# Side-chain substitutions in a minibinder against a Woeseiaceae porin

The site on this porin family protein from Woeseiaceae posed a mixed chemical problem. Its strands presented greasy side chains interspersed with glycines, and the adjoining loops carried both hydrophobic and positively charged residues. A helical binder had to cover this uneven surface while accommodating its polar groups.

Target sequence: MKKIIPLIALSAISMPAMATDQNTFYGSLGGGAYRLKSDGFNETAPTMSILGGYNFTERFALEAAYTKLYDATGTIEGIDVNVDGNVWDLSTKWSIPMGKRFSPYGRIGWSYLDTRLSGTVDGITERVNVYDDAFSWAVGTGIKLNKRLALNGEYSRVLVNNADFDRMSLNLNYRFGSH

Starting 63-residue minibinder: SPSEYEYIMYGIRLMAGFALFILGIEITPENVDKMAERLIELIIEISPDFKDDLEELKEESNN

Here is the predicted structure of the unmutated complex.
Amino acid sequence: MKKIIPLIALSAISMPAMATDQNTFYGSLGGGAYRLKSDGFNETAPTMSILGGYNFTERFALEAAYTKLYDATGTIEGIDVNVDGNVWDLSTKWSIPMGKRFSPYGRIGWSYLDTRLSGTVDGITERVNVYDDAFSWAVGTGIKLNKRLALNGEYSRVLVNNADFDRMSLNLNYRFGSH
Amino acid sequence: SPSEYEYIMYGIRLMAGFALFILGIEITPENVDKMAERLIELIIEISPDFKDDLEELKEESNN
Repeated sequence: MKKIIPLIALSAISMPAMATDQNTFYGSLGGGAYRLKSDGFNETAPTMSILGGYNFTERFALEAAYTKLYDATGTIEGIDVNVDGNVWDLSTKWSIPMGKRFSPYGRIGWSYLDTRLSGTVDGITERVNVYDDAFSWAVGTGIKLNKRLALNGEYSRVLVNNADFDRMSLNLNYRFGSH
Repeated sequence: SPSEYEYIMYGIRLMAGFALFILGIEITPENVDKMAERLIELIIEISPDFKDDLEELKEESNN
């Protein structure tokens, strides 16, 4: 039996590996919005994110992100409720380059949420932190602006229990390497 | 199948919709077109060569 499949797989890896993205670190800054929908609470608020990652190939990267969740306010049974917090993500990112500049992608991983719930009753504010971790997925696309910069638009969902947690963001991505 | 120019323009319009949503602006075809134009202007300020490259890709798409 010929070993054509291993040789073809090595050749395919080598060909994409000759692209400038392979074996490069990257960082991104961005902003967006999150929506938290639970029983009696359905609010949207801004986010800001900083992230870094490593491109093993032009199609596969490992990514870590920090996202600040800004205040989302609502009312539950006559009580003013405020939510804010942060999210850490550890993800794999899988891209499909389509031409020189357009790269749709998917991302899957694990999200670590630290949310703070605040409620005020009769002028007394109570606060509690809620920690959770869950599987998350994202879909998005990147547009390369030049050799180093890309603009990414992304939609993400974190699969927490008893709530919908959705995110939408625009990120400016900077790729290191080749100076 | 669509050209790279068409994919880029679709991607820019998608990002315009995201920007409208994030900013709390009503998502209409007119607002998407205005925002896409703004995004292109910002991209060109960041990367001036993008304008010439986009025009070249547009010409290739028409051939």

All structures and binding effects were computational predictions, with no experimental measurement. Binder helix 1 lay across the strands and reached a loop, while helices 2 and 3 approached the loops. Substitutions, always in the binder, were chosen by a script. Each mutant was built from and compared with the reference, the best design up to that point.

## E4L + I22V

In helix 1, E4 lay against target G99 and K100 and hydrogen-bonded to the backbone of K100 and R101, while I22 contacted target G32 and L170. Owing to E4L + I22V, the predicted complex weakened sharply. No reliable pose emerged. Leucine cannot make glutamate's side-chain hydrogen bonds, a possible cause, although neither substitution was isolated.

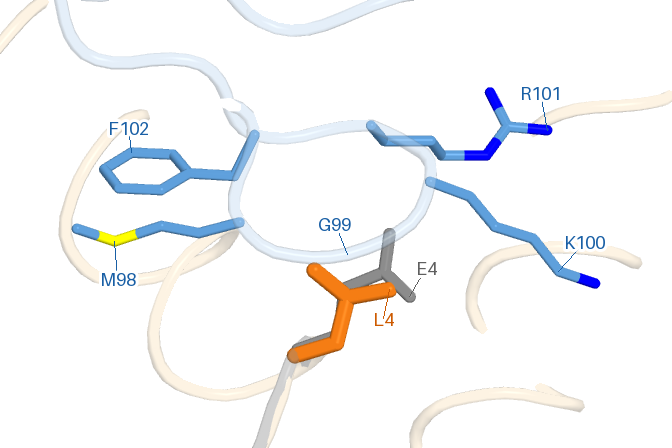
E4L near target K100 and R101, overlaid on the reference pose, with the old side chain gray, the new one orange and target residues blue. Here and below, any dashes link polar atoms that lie close in one sampled model; only those that persist from model to model count as bonds in the text.

## I8T + F18N + D49E

In helix 1, I8 grazed target R101, F102 and I143, and F18 covered target G153, E154, M168 and L170. D49, in helix 3, had no stable partner. These substitutions were expected to raise affinity, and the mutant became the reference.

N18 hydrogen-bonded to the backbone of target E154 and S169 while still contacting M168 and L170. T8 remained peripheral, and E49 brushed target N146. An amide pairing with strand backbone was a plausible explanation, but credit could not be apportioned.

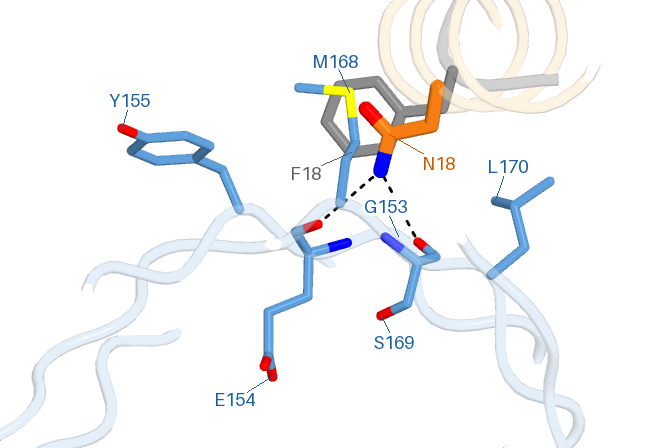
F18N beside target E154, M168, S169 and L170.

## M15Q + I22V

M15, in helix 1, rested on target T141, G142, I143, L151, N152 and L170, and I22 on target G32 and S169. On the computed evidence, the pair was a loss for binding. Q15 hydrogen-bonded to target T141 and L151 but lost I143, while V22 contacted target G32, A33 and M168. The new bonds may not have repaid the cost of burying an amide among greasy residues.

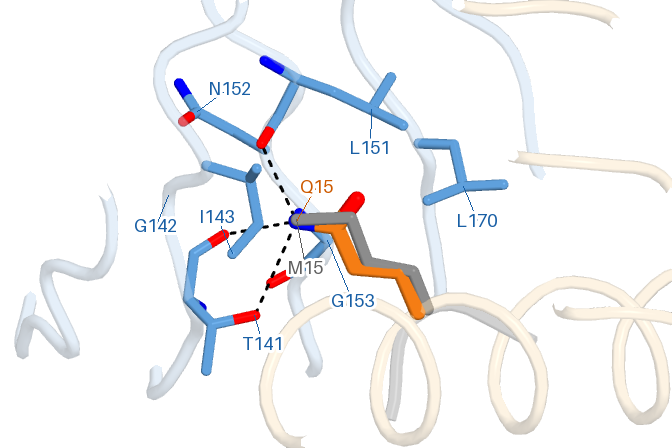
M15Q among target T141, I143, L151 and L170.

## E4L + Y10T + I12Q

E4 held the target loop at G99 and K100, whereas Y10 and I12, also in helix 1, only skimmed target F102 and I143, respectively. The mutant's predicted affinity trailed the reference by a wide margin. No dependable pose was found. Suspicion again fell on E4L, though two hydrophobic side chains had also been removed.

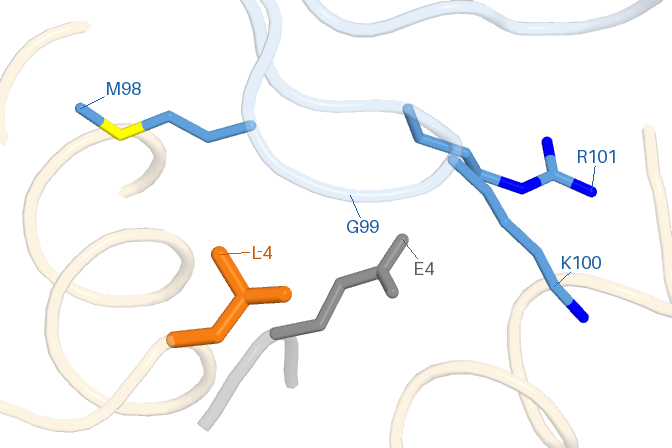
E4L beside target G99, K100 and R101.

## Y7S + S47P

Y7, in helix 1, lay on target M98 and F102. S47, in the loop after helix 2, contacted target L145 and hydrogen-bonded to its backbone. With both substitutions, the binder was predicted to underperform the reference severely. Its placement was unresolved. Serine removed an aromatic surface, and proline removed a hydroxyl and constrained the loop, so either could have been responsible.

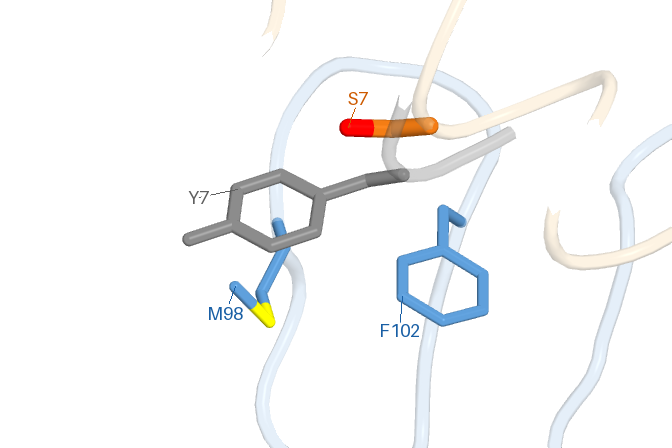
Y7S near target M98 and F102.

## Y10F

Y10 made only glancing contact with target F102. After Y10F, the modelled complex stayed about as stable as before, and the reference was retained. F10 touched the same residue just as lightly, suggesting that the hydroxyl contributed little.

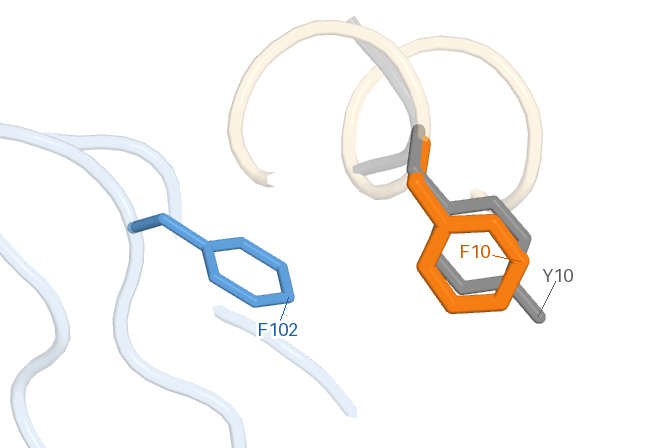
Y10F beside target F102.

## F21M + I46W

F21, in helix 1, contacted target A33 and M168, while I46, in helix 2, grazed target L145 and L149. The pair was expected to leave affinity essentially intact and was not adopted. M21 kept M168, and W46 reached target L172. Elsewhere, contacts were both gained and lost, so the substitutions could have been individually neutral or mutually offsetting.

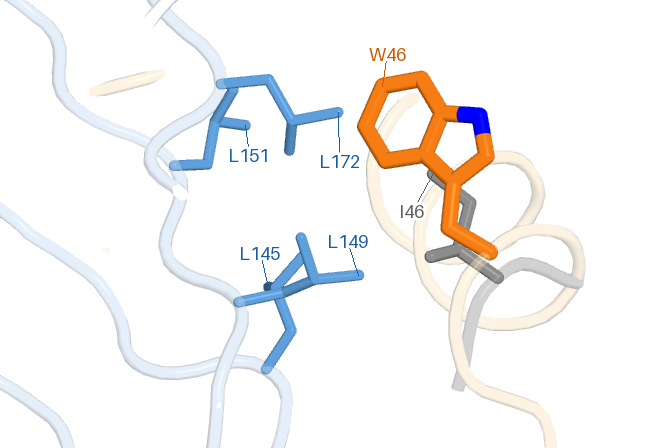
I46W near target L145, L149, L151 and L172.

## Y7V + T8I + D53K

Y7 covered target M98 and F102, T8 lay at the interface edge, and D53, in helix 3, formed a salt bridge with target R101. By prediction, this combination was a major loss for binding. No credible pose remained. T8I merely restored the starting residue, making the lost ring and the positive charge introduced near R101 likelier causes.

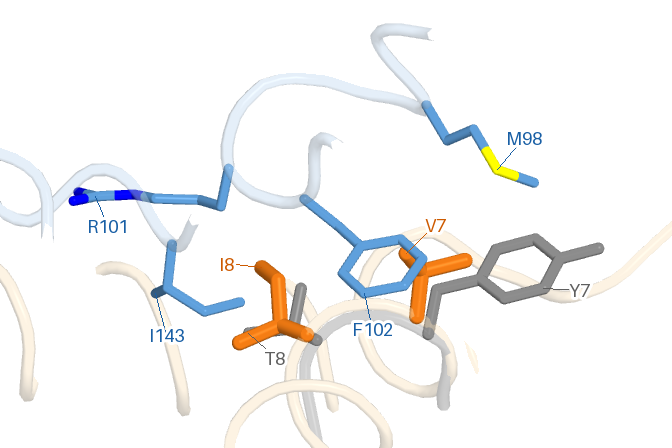
Y7V and T8I near target M98, R101, F102 and I143, overlaid on the reference pose.

## F21M

F21, which contacted target A33 and M168, was next replaced alone. The predicted affinity conferred by F21M exceeded that of the reference, and the substitution was carried forward.

M21 retained only M168. However, binder Y10 and L14 settled onto target F102, and E4 regained a hydrogen bond to the target R101 backbone, while N18 lost its bond to target E154. Flexible methionine may have let helix 1 seat better. By inference, I46W had cancelled this benefit earlier.

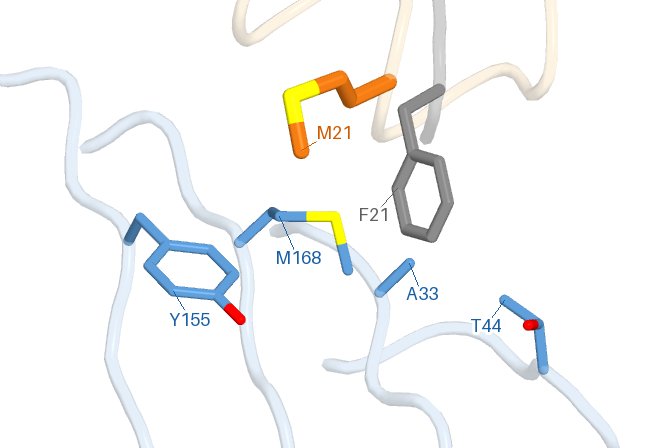
F21M beside target A33 and M168.

## I46F + E49H

I46 lightly touched target L145 and L149, and E49 now hydrogen-bonded to target N146. With these substitutions, the binder was expected to fall far behind the reference. The pose changed, and neither new residue held a stable target contact. Ring bulk or the lost hydrogen bond may have contributed, but the contacts did not settle the cause.

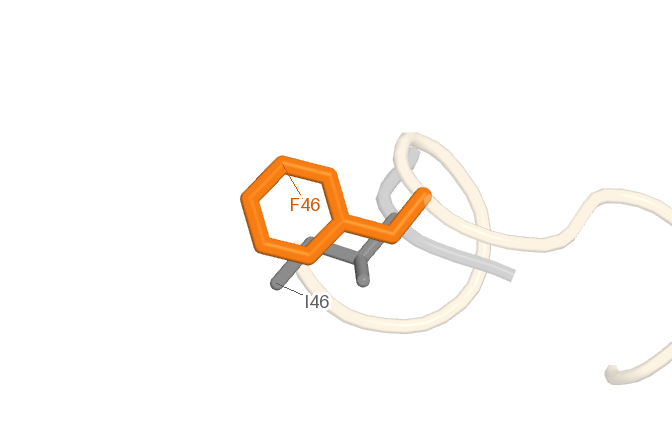
I46F, with the reference binder overlaid on the new pose and no target residue close enough to draw.

## Y7Q

Y7 rested on target M98 and F102. Owing to Y7Q, the computed complex weakened. Q7 kept both partners, but binder L14 lost target F102 and E4 lost its bond to target R101, although N18 regained target E154. An aromatic ring probably suited this hydrophobic patch better than an amide, consistent with the mutants containing Y7S and Y7V.

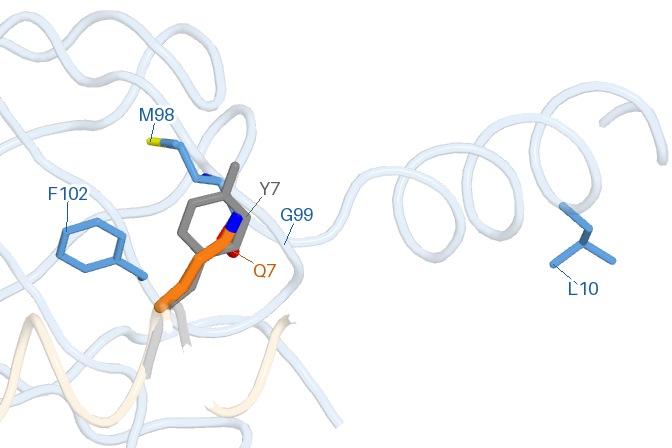
Y7Q beside target M98, G99 and F102.

## M15I + S47A

M15 spanned the target strands around T141, I143, L151 and L170, while S47 hydrogen-bonded to target L145 and N146. M15I + S47A was expected to raise affinity and gave the new reference.

I15 contacted just target T141, I143 and L151, and A47 gave up the hydrogen bonds. Meanwhile, binder I12 closed onto target I143, I46 onto target L145, and N18 regained its bond to target E154. Smaller nonpolar side chains may have let their neighbours approach, though neither was tested alone.

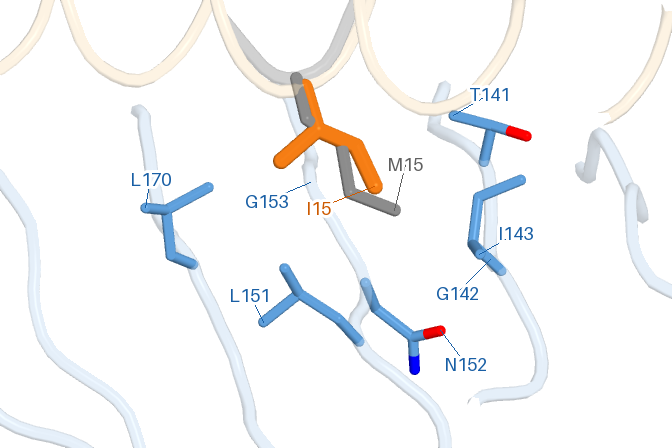
M15I among target T141, I143 and L151.

## M21Q + E49F

M21 contacted target M168, and E49 hydrogen-bonded to target N146. In the model, replacing both was a heavy loss for binding. The binder adopted another pose, in which Q21 had no lasting partner and F49 brushed target Y174. Both substitutions plausibly mismatched their sites, putting a polar group at a greasy contact and a ring at a polar one.

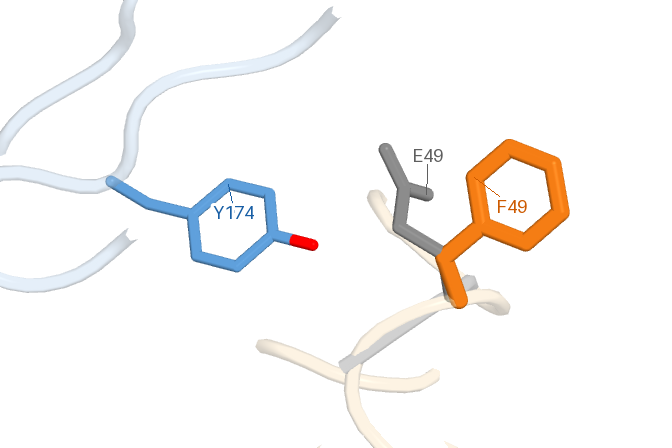
E49F near target Y174, with the reference binder overlaid on the new pose.

## I22Q

I22 lay against target G32, M168 and S169. The predicted affinity with I22Q fell far below that of the reference. The pose shifted, placing Q22 against target G31, G32, P46 and M48. Glycine leaves a shallow surface that a hydrophobic side chain can cover, and the polar amide probably served this role poorly.

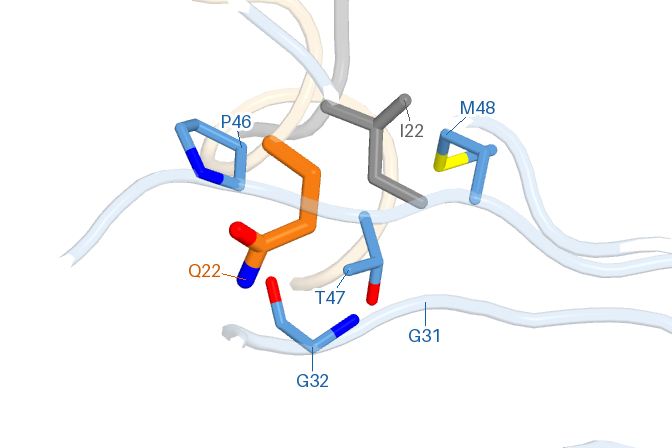
I22Q near target G31, G32, P46 and M48, with the reference binder overlaid on the new pose.

## E4Y + M21S

E4 hydrogen-bonded to the backbone of target K100 and R101, and M21 contacted target M168. With E4Y + M21S, the binder was predicted to underperform the reference greatly. No trustworthy pose was obtained. Both the carboxylate and a hydrophobic contact were removed, and their effects could not be separated.

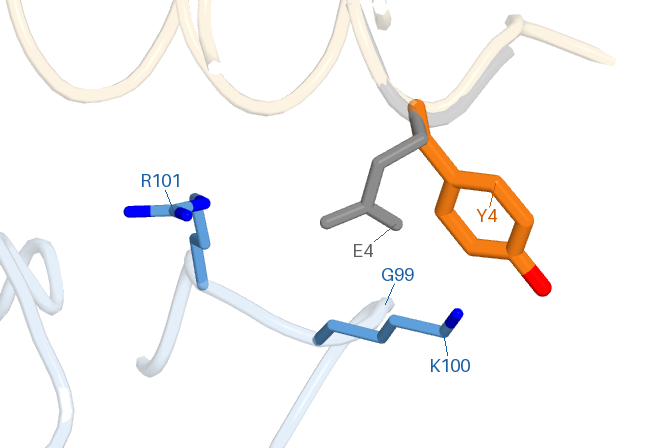
E4Y near target G99, K100 and R101, overlaid on the reference pose.

## E4W

E4, bonded to the same target loop, was here replaced alone. Owing to E4W, the modelled complex weakened drastically. The binder could not be placed with confidence. Tryptophan's bulk may have interfered, but the similar results with leucine and tyrosine suggested a need for the carboxylate, which can accept backbone hydrogen bonds in a positively charged loop.

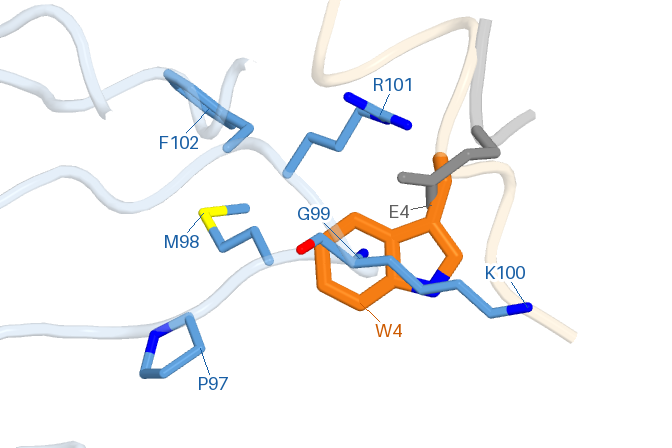
E4W near target G99, K100, R101 and F102, overlaid on the reference pose.

## L14A + E49D

L14, in helix 1, contacted target F102 and T141, and E49 hydrogen-bonded to target N146. The pair was expected to leave affinity about unchanged, so the reference stood. A14 only grazed T141, and D49 had no stable partner. Both contacts appeared dispensable, so the lost N146 bond alone was unlikely to explain the results with E49H and E49F.

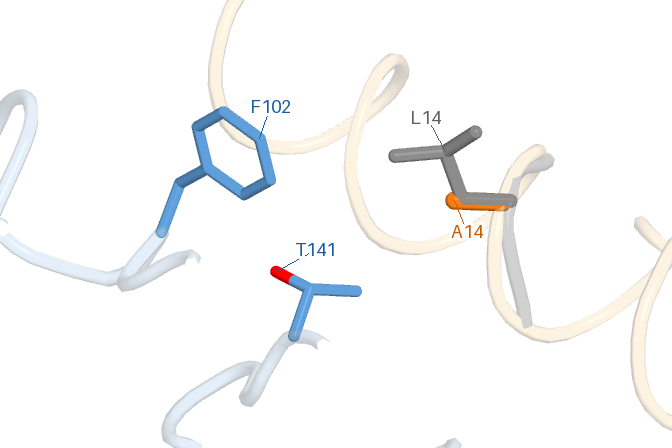
L14A beside target F102 and T141.

## Final design and site preferences

The best design carried I8T + M15I + F18N + F21M + S47A + D49E. It had a confidently modelled interface and was predicted to bind far better than the starting design.

Final sequence: SPSEYEYTMYGIRLIAGNALMILGIEITPENVDKMAERLIELIIEIAPEFKDDLEELKEESNN

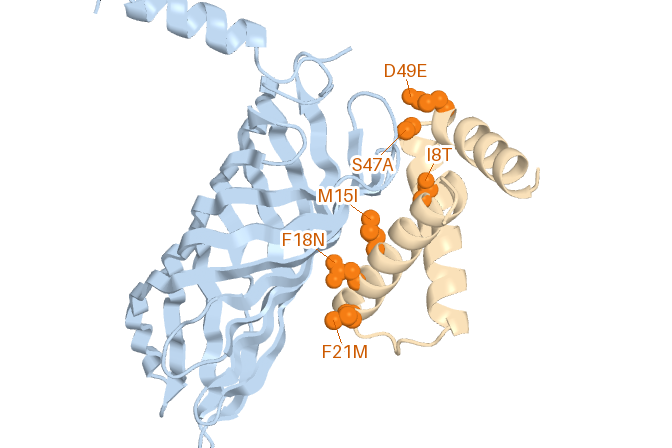
The final complex, with the target pale blue, the binder pale orange and side chains differing from the start as orange spheres.

The predictions favored an interface carried mainly by helix 1. Single substitutions supported glutamate at binder position 4 for the target K100–R101 backbone, an aromatic ring at 7 for target M98 and F102, methionine at 21 for target M168, and hydrophobic isoleucine at 22 over target G32.

Combined substitutions suggested, less firmly, a compact hydrophobe at binder position 15 for target I143 and L151, asparagine at 18 for the strand backbone, alanine at 47, and an acid at 53 opposite target R101. Positions 10 and 14 tolerated the changes tried, and 49 accepted either acid.

The predictions disfavored hydrophobic replacements for binder E4 and glutamine at 7 or 22. Polar residues at 15 or 21, proline at 47, rings at 46 or 49, and lysine at 53 also warranted caution, although these were tested only in combination.